# Shaping a minibinder against a Cryptobacteroides UPF0102 protein

The target is UPF0102 protein IAB75_06975 from Cryptobacteroides, or possibly one domain of it: MEDRRHNSGRVGRNGEDLSCRYLIGLGHTVIDRNWRAGHLEIDIVSIDGNGIHFVEVKSRTVPFEAPPQESVTRSKQKKLYDAARRYLAGKGSRLSGDMECHFDIISVIFGRDRADIKFFPDAFIPGL

The starting minibinder has 63 residues: MDEELAKESFERLKQYALEGKIDPMLAYEAAENIGLGKEFIEFARENYEKFKDFEEIRELLKQ

Co-folded model of the target and the binder:
Amino acid sequence: MEDRRHNSGRVGRNGEDLSCRYLIGLGHTVIDRNWRAGHLEIDIVSIDGNGIHFVEVKSRTVPFEAPPQESVTRSKQKKLYDAARRYLAGKGSRLSGDMECHFDIISVIFGRDRADIKFFPDAFIPGL
Amino acid sequence: MDEELAKESFERLKQYALEGKIDPMLAYEAAENIGLGKEFIEFARENYEKFKDFEEIRELLKQ
Repeated sequence: MEDRRHNSGRVGRNGEDLSCRYLIGLGHTVIDRNWRAGHLEIDIVSIDGNGIHFVEVKSRTVPFEAPPQESVTRSKQKKLYDAARRYLAGKGSRLSGDMECHFDIISVIFGRDRADIKFFPDAFIPGL
Repeated sequence: MDEELAKESFERLKQYALEGKIDPMLAYEAAENIGLGKEFIEFARENYEKFKDFEEIRELLKQ
């Protein structure tokens, strides 16, 4: 008898782990994960030659489903932007001050025998 | 994360800390996240002259 209640935390954690591996393979260095300050959250903070990346991970476990949307609502865009500002004022102050900021999305879809990962760099540009 | 990806990420963390792009304490925290915190401490000791002006690093190395 299959347990119908897979914990969404387990799927999200697996998707985040895969996303970190994917980013490292692209030449990123992951410097933080699951950062929180109050209600503000950042799934992954990484750096590469283009600067600092604030990454939102979207994951699902389904056999056949359209991939998660590459975009986020304006409300979620603002939350991630506010989170990035808070991060940069705190921990991120330990980074070189001239790093350009990027807001990225990773879509992870778990199929039966593989996971499909899609990376959407600069999925939105805050304040524009 | 497999050992090869962790080692690759660790080499980049060390390089960024040496270049001054990230503070060595942030690099240490990142190294701990991939299970290589002890290795970062050894690295920081081997490069003490580079990092000695960071008070938090001096405190870390007392452990």

The site has three parts. A target helix carries Arg21 and Ile24 and leads into a loop at Gly27 and His28. Strands supply Thr29, Val30, Ile31, Asp32 and Ile47. Another target helix and the loop after it present Lys91, Arg94, Leu95 and Ser96. The binder meets these mainly with its first two helices and the loop between them.

The structures and binding outcomes described here all come from computation, and none has been measured. Each candidate makes one replacement in the baseline, the best design so far, which at first is the starting sequence.

## The binder's first helix

What happens when R12E reverses a charge in the first helix? Predicted binding becomes much weaker. The binder's Arg12 hydrogen-bonds to the target backbone at Ile24 and His28 and rests against Gly27. Glutamate is shorter and cannot donate hydrogen bonds to backbone carbonyls, which may explain the loss, although the candidate cannot be placed reliably on the target.

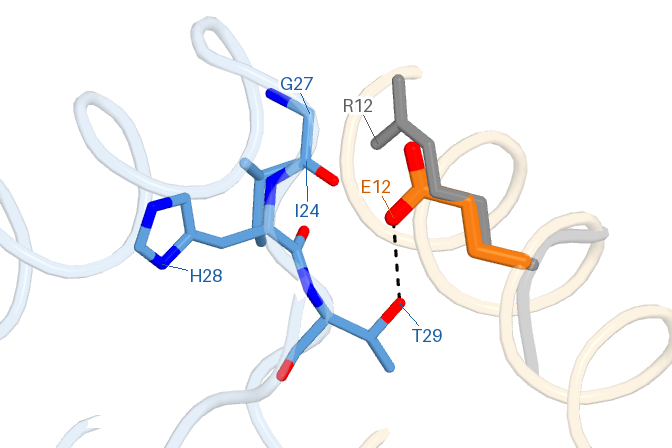
R12E is shown with the old side chain in gray, the new one in orange, and target Ile24, Gly27, His28 and Thr29 in blue. In every panel, a dashed line is a polar contact in that particular model; some don't hold up in repeat predictions, and the text doesn't count them.

How does S9V fare, one turn earlier? It gives weaker predicted binding. The binder's Ser9 lies against target Ile24, so a nonpolar residue might seem suitable. Valine, however, gives up the hydroxyl and branches close to the helix backbone. Either could matter, and there is no dependable model of the complex to separate them.

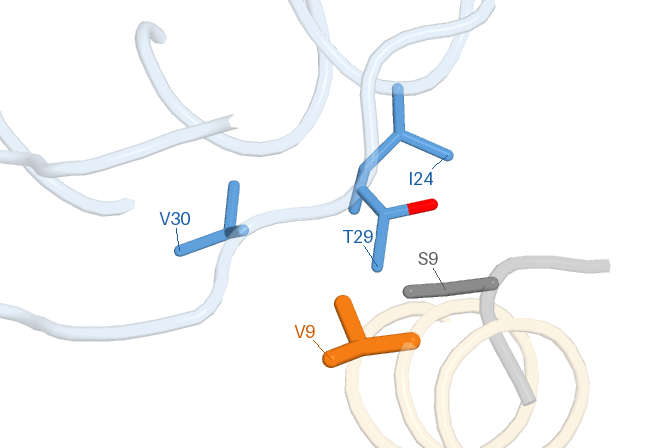
S9V appears beside target Ile24, Thr29 and Val30.

What does L13P do to this helix? Predicted binding is far weaker. The binder's Leu13 sits against target Thr29, while the proline candidate has no clear placement. Proline lacks the backbone amide hydrogen that a helix relies on, so it probably distorts the segment carrying Arg12 and Tyr16 as well as removing leucine's contact.

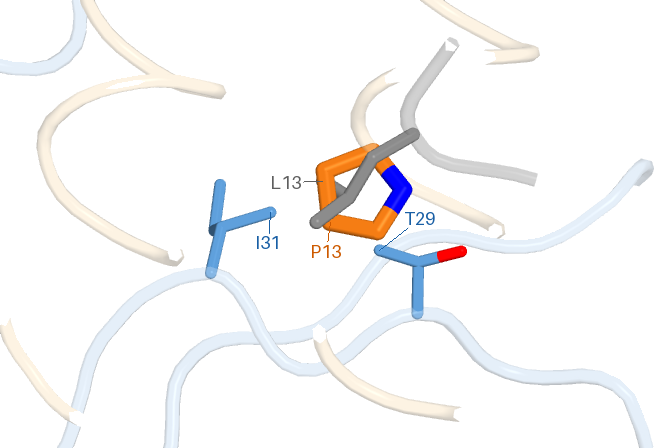
L13P is drawn with target Thr29 and Ile31.

## Across the target's strands and toward Leu95

What comes of A30F, in the binder's second helix? The candidate is predicted to bind more weakly. Ala30 fits against target Ile31, whereas phenylalanine only grazes Val30 and Ile31. Elsewhere, binder Met1 moves from target Ile24 to Val30, and binder Tyr16 leaves Thr29. New contacts from binder Asp2 and Met25 to target Arg21 and Arg94, respectively, do not make up the difference. The ring seems to shift the binder without finding a place to settle.

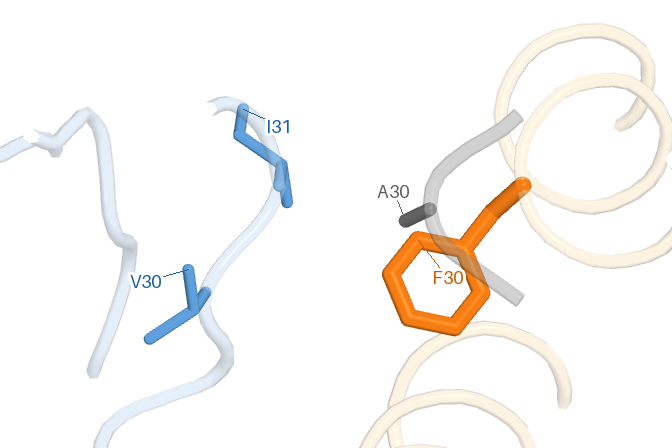
A30F is shown near target Val30 and Ile31.

Back in the first helix, what about L13A? Predicted binding is weaker, though the drop is smaller than with proline. Alanine suits a helix but probably cannot reach target Thr29 as leucine does. The bound arrangement is uncertain, yet the result suggests that the leucine side chain itself contributes.

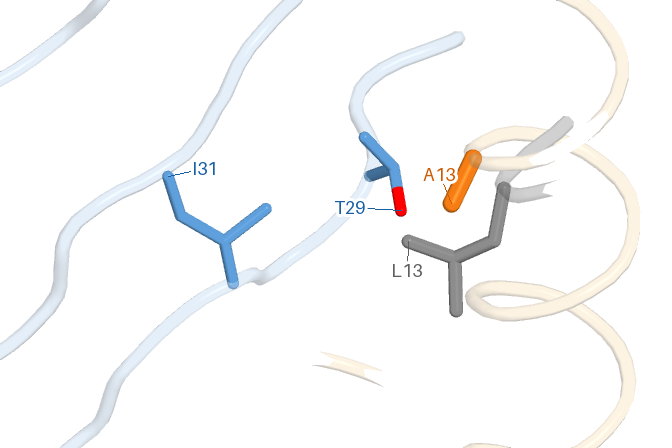
L13A appears with target Thr29 and Ile31.

How does the second helix take L26Y? Much weaker binding is predicted. The binder's Leu26 nestles against target Arg94 and Leu95, where it can meet both a leucine and the carbon stem of an arginine. Tyrosine's long, rigid ring may not fit that space, though its actual contacts cannot be assigned with confidence.

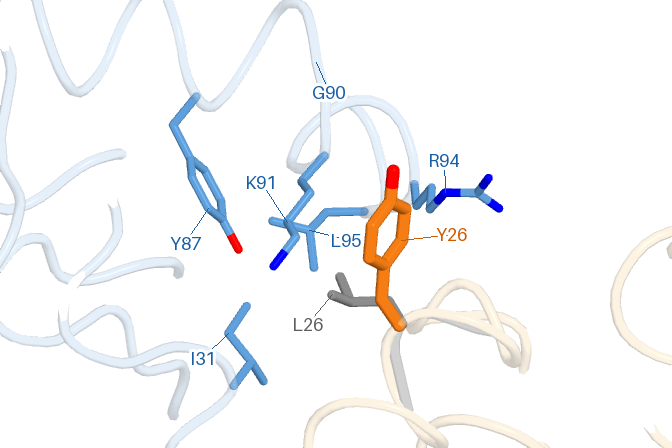
L26Y is laid onto the baseline's pose, among target Ile31, Tyr87, Lys91, Arg94 and Leu95.

What follows from Y16Q, late in the first helix? Predicted binding weakens. The binder's Tyr16 covers target Thr29 and Ile47 with a broad aromatic surface. The glutamine candidate yields no trustworthy complex, but a narrower, more polar side chain would be expected to cover these strand residues less well.

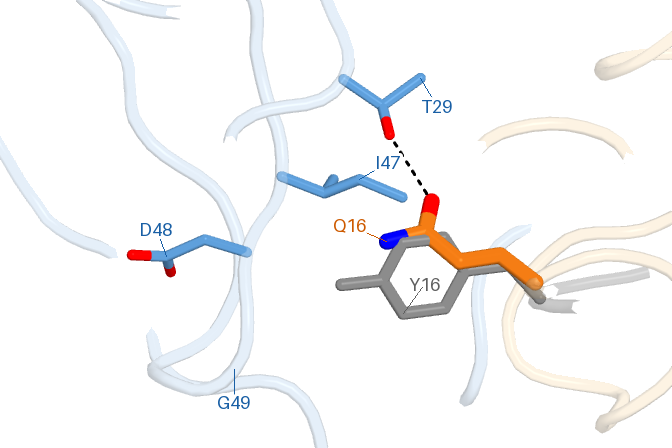
Y16Q is drawn beside target Thr29, Ile47, Asp48 and Gly49.

Does N33D, in the second helix, change anything? Predicted binding stays about the same, and the baseline keeps asparagine. The binder's Asn33 only brushes target Ile31 and Asp32. Aspartate puts a negative charge near that of Asp32 at no clear cost, perhaps because water screens the pair at the rim of the interface.

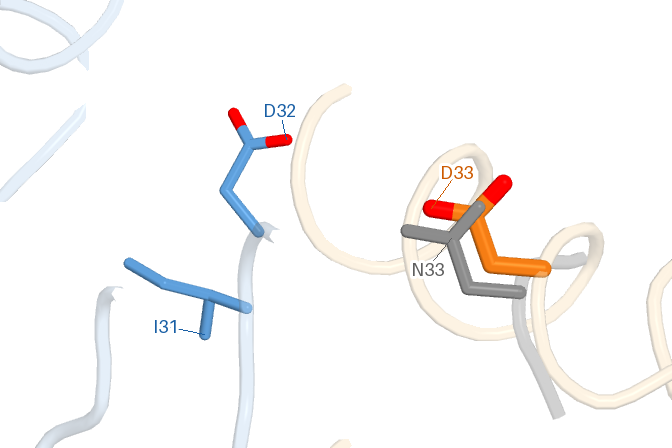
N33D is shown next to target Ile31 and Asp32.

What is the effect of I22E, in the loop between the first two helices? It makes predicted binding far weaker. The binder's Ile22 forms a hydrophobic contact with target Leu95, and with glutamate no convincing placement emerges. A charged carboxylate is probably a poor partner for a leucine, which offers nothing in return for displaced water.

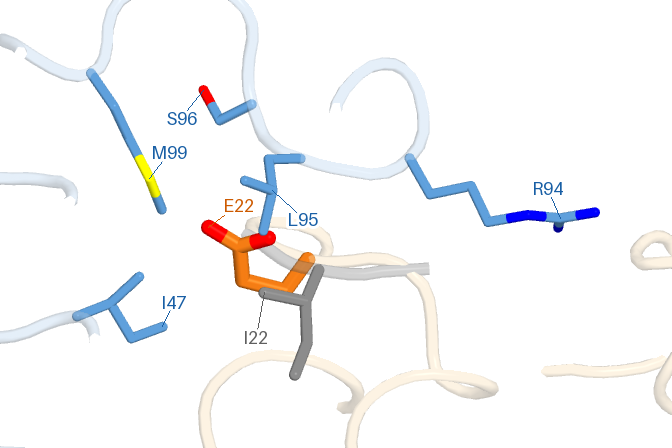
I22E is overlaid on the baseline's pose, with target Ile47, Arg94, Leu95, Ser96 and Met99.

How does Y16K compare with the baseline? Its predicted binding is much weaker, a larger drop than with glutamine. The ring that lay on target Thr29 and Ile47 is gone, and where lysine would sit is unresolved. Although target Asp48 is nearby, both replacements suggest that this position needs nonpolar surface more than a polar or charged tip.

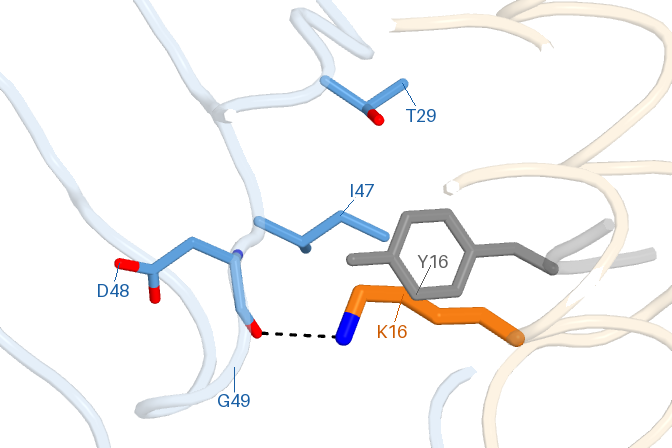
Y16K appears with target Thr29, Ile47, Asp48 and Gly49.

## The Ile24 and Arg94 flanks and the strand between them

What does L5Y bring to the start of the first helix? Predicted binding is stronger, and this candidate becomes the baseline. Like leucine, Tyr5 lies against target Arg21 and Ile24, where a flat ring may suit the arginine and isoleucine together. Binder Asp2 also gains a salt bridge to target Arg21, and binder Ser9 a hydrogen bond to the backbone of target Val30. Some of the benefit may therefore come from how the whole helix settles.

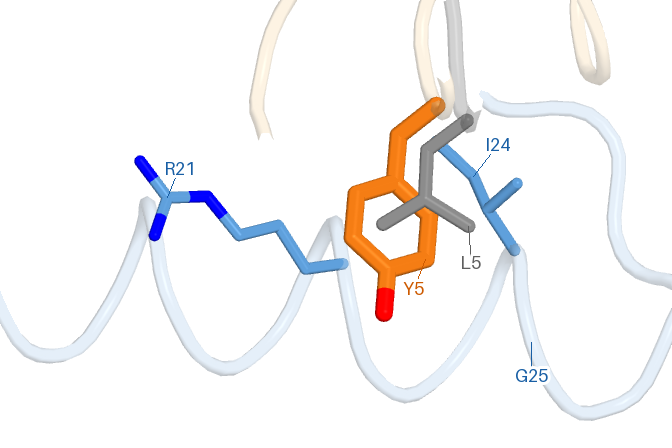
L5Y is shown beside target Arg21, Ile24 and Gly25.

With Tyr5 in place, how does L26H turn out? Predicted binding is far weaker. Histidine exchanges leucine's contacts with target Arg94 and Leu95 for Ile31 and Lys91, and it hydrogen-bonds to Asp32 and the Ile31 backbone. Meanwhile, binder Glu8 leaves target Ile24, Ser9 loses its bond to target Val30, and Asp23 loses its backbone bond to target Arg94. The new hydrogen bonds apparently cannot repay the disruption on both flanks.

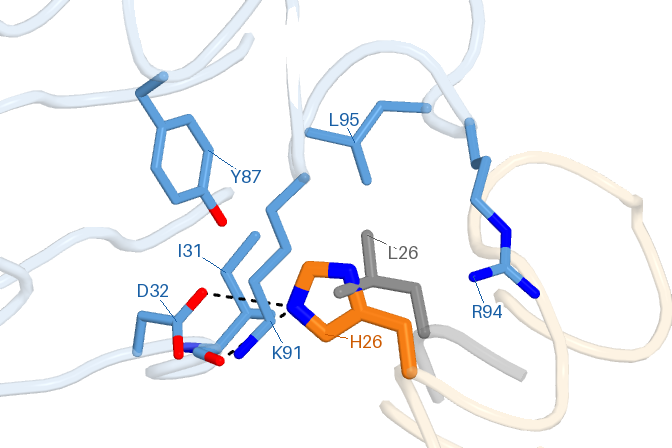
L26H is drawn among target Ile31, Asp32, Tyr87, Lys91, Arg94 and Leu95.

What if L13F puts a ring in the first helix? Binding is predicted to be much weaker. Leucine's contact with target Thr29 gives way to an arrangement too uncertain to interpret. Phenylalanine may crowd the strand, and since alanine and proline also lose ground, the position seems to want a medium-sized side chain that suits a helix.

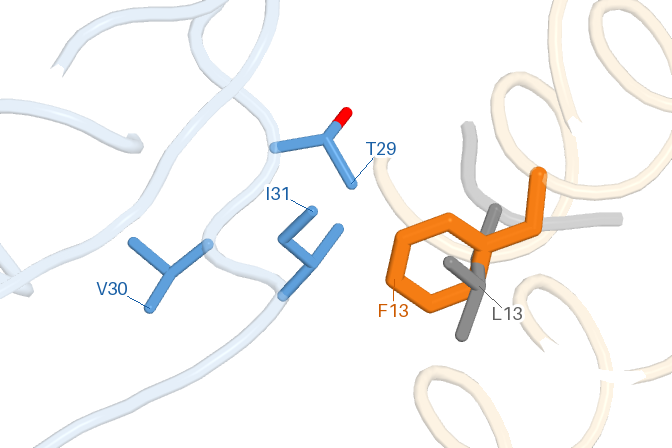
L13F appears near target Thr29, Val30 and Ile31.

Where does R12H leave the design? It has weaker predicted binding. In this baseline, Arg12 touches target Gly27 and Thr29 and bonds to the backbone at both Ile24 and His28. Histidine touches all four but keeps only the His28 hydrogen bond, while binder Tyr16 adds a contact with target Asp48. Arginine's ability to bridge both backbone sites probably counts for more than the extra packing.

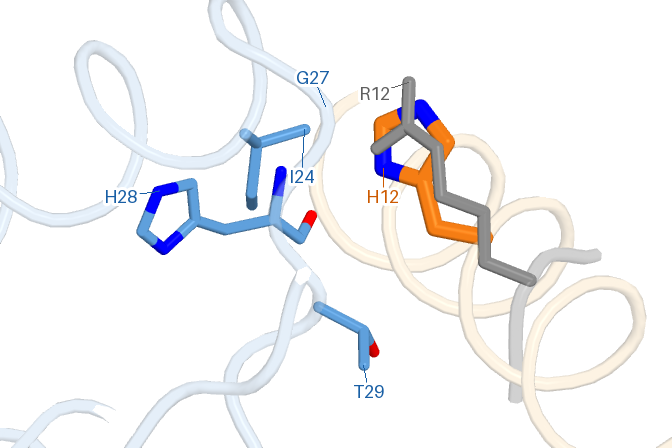
R12H is shown with target Ile24, Gly27, His28 and Thr29.

How does the binder's loop respond to K21S? Predicted binding becomes far weaker. Lys21 makes a backbone-to-backbone hydrogen bond with target Ser96, which serine could in principle keep. The candidate nevertheless has no reliable bound position, and the contacts do not explain so large a loss.

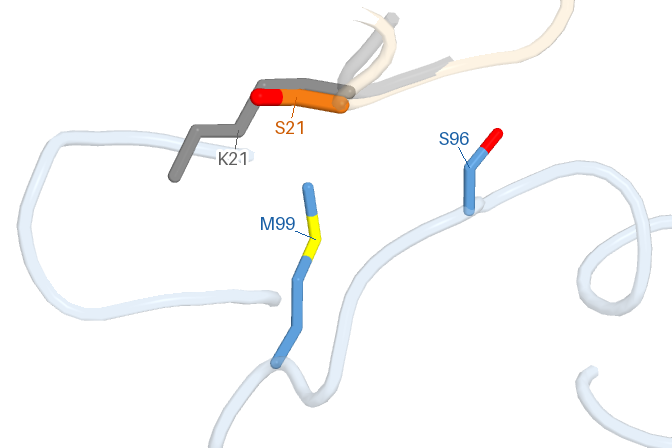
K21S is drawn beside target Ser96 and Met99.

What results from E8L, in the first helix? Stronger binding is predicted, so Leu8 joins Tyr5 in the baseline. Both glutamate and leucine lie against target Ile24, with no contacts gained or lost elsewhere. The likely advantage is chemical, as a hydrocarbon side chain now meets the isoleucine where a charged one did before.

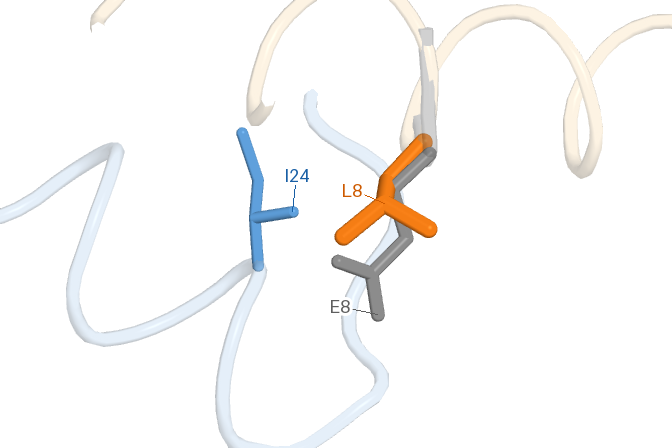
E8L appears next to target Ile24.

And S9N, at the neighboring position? Predicted binding is stronger, and the replacement is carried forward. Serine touches target Ile24 and hydrogen-bonds to the Val30 backbone. Asparagine keeps both interactions and also rests against target Thr29 and Val30. It seems to fill more space while retaining a hydrogen-bonding group, which the valine tried on the starting design lacks.

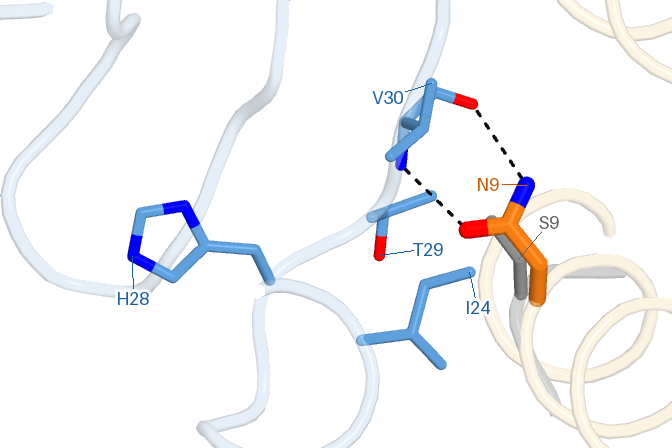
S9N is shown with target Ile24, His28, Thr29 and Val30.

How does I22E behave on this revised baseline? Once again, predicted binding is much weaker, and isoleucine stays. Glutamate contacts target Ile31 in place of Leu95. The backbone bonds from binder Lys21 and Asp23 to target Ser96 and Arg94 disappear, as does the contact of binder Asn9 with Thr29. Binder Leu13 and Phe54 pick up target Ile31 and Arg94, respectively, without rescuing the candidate. Ile22 probably anchors the loop so that its neighbors can pair with the target backbone.

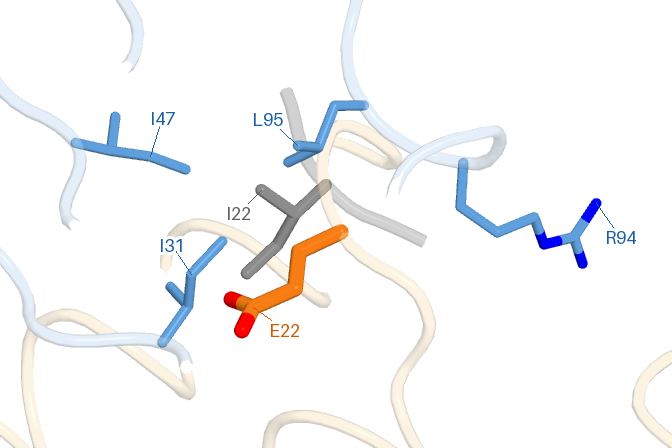
I22E is drawn with target Ile31, Ile47, Arg94 and Leu95.

## The whole interface

The best design carries L5Y+E8L+S9N, and its predicted binding is much stronger than that of the start, with a confidently modelled interface.

Its sequence is: MDEEYAKLNFERLKQYALEGKIDPMLAYEAAENIGLGKEFIEFARENYEKFKDFEEIRELLKQ

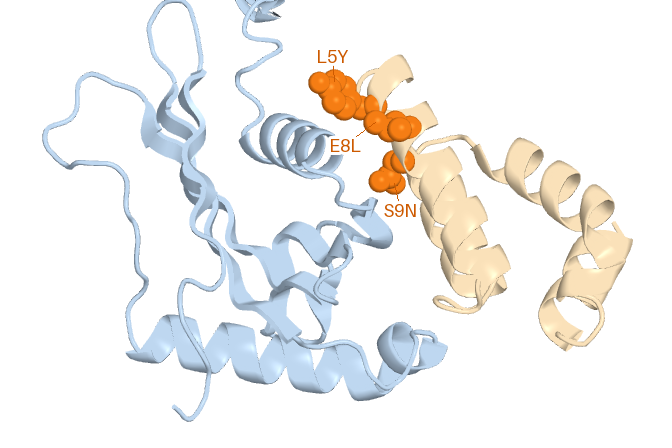
The final complex shows the target in pale blue and the binder in pale orange, with the side chains of L5Y+E8L+S9N as orange spheres.

Around target Ile24, the predictions favor generous nonpolar cover, with tyrosine at binder position 5 and leucine at 8, alongside a salt bridge from binder Asp2 to target Arg21. The nearby target backbone suits hydrogen-bonding side chains with enough reach: asparagine at 9 for Val30, and arginine at 12 for Ile24 and His28.

Over the target's strands, they favor a close match in size, with binder Leu13 on Thr29, an aromatic Tyr16 on Thr29 and Ile47, and a small Ala30 on Ile31. Binder position 33, at the rim, accepts asparagine or aspartate. On the other flank, aliphatic residues at binder positions 22 and 26 cover target Leu95, binder Lys21 and Asp23 pair with the target backbone, and binder Asp23 and Glu56 form salt bridges to target Arg94.

The predictions argue against rings at binder positions 13, 26 and 30, proline or alanine at 13, valine at 9, glutamate or histidine at 12, and serine at 21. They also disfavor glutamine or lysine at 16 and glutamate at 22, where the target offers largely nonpolar surface.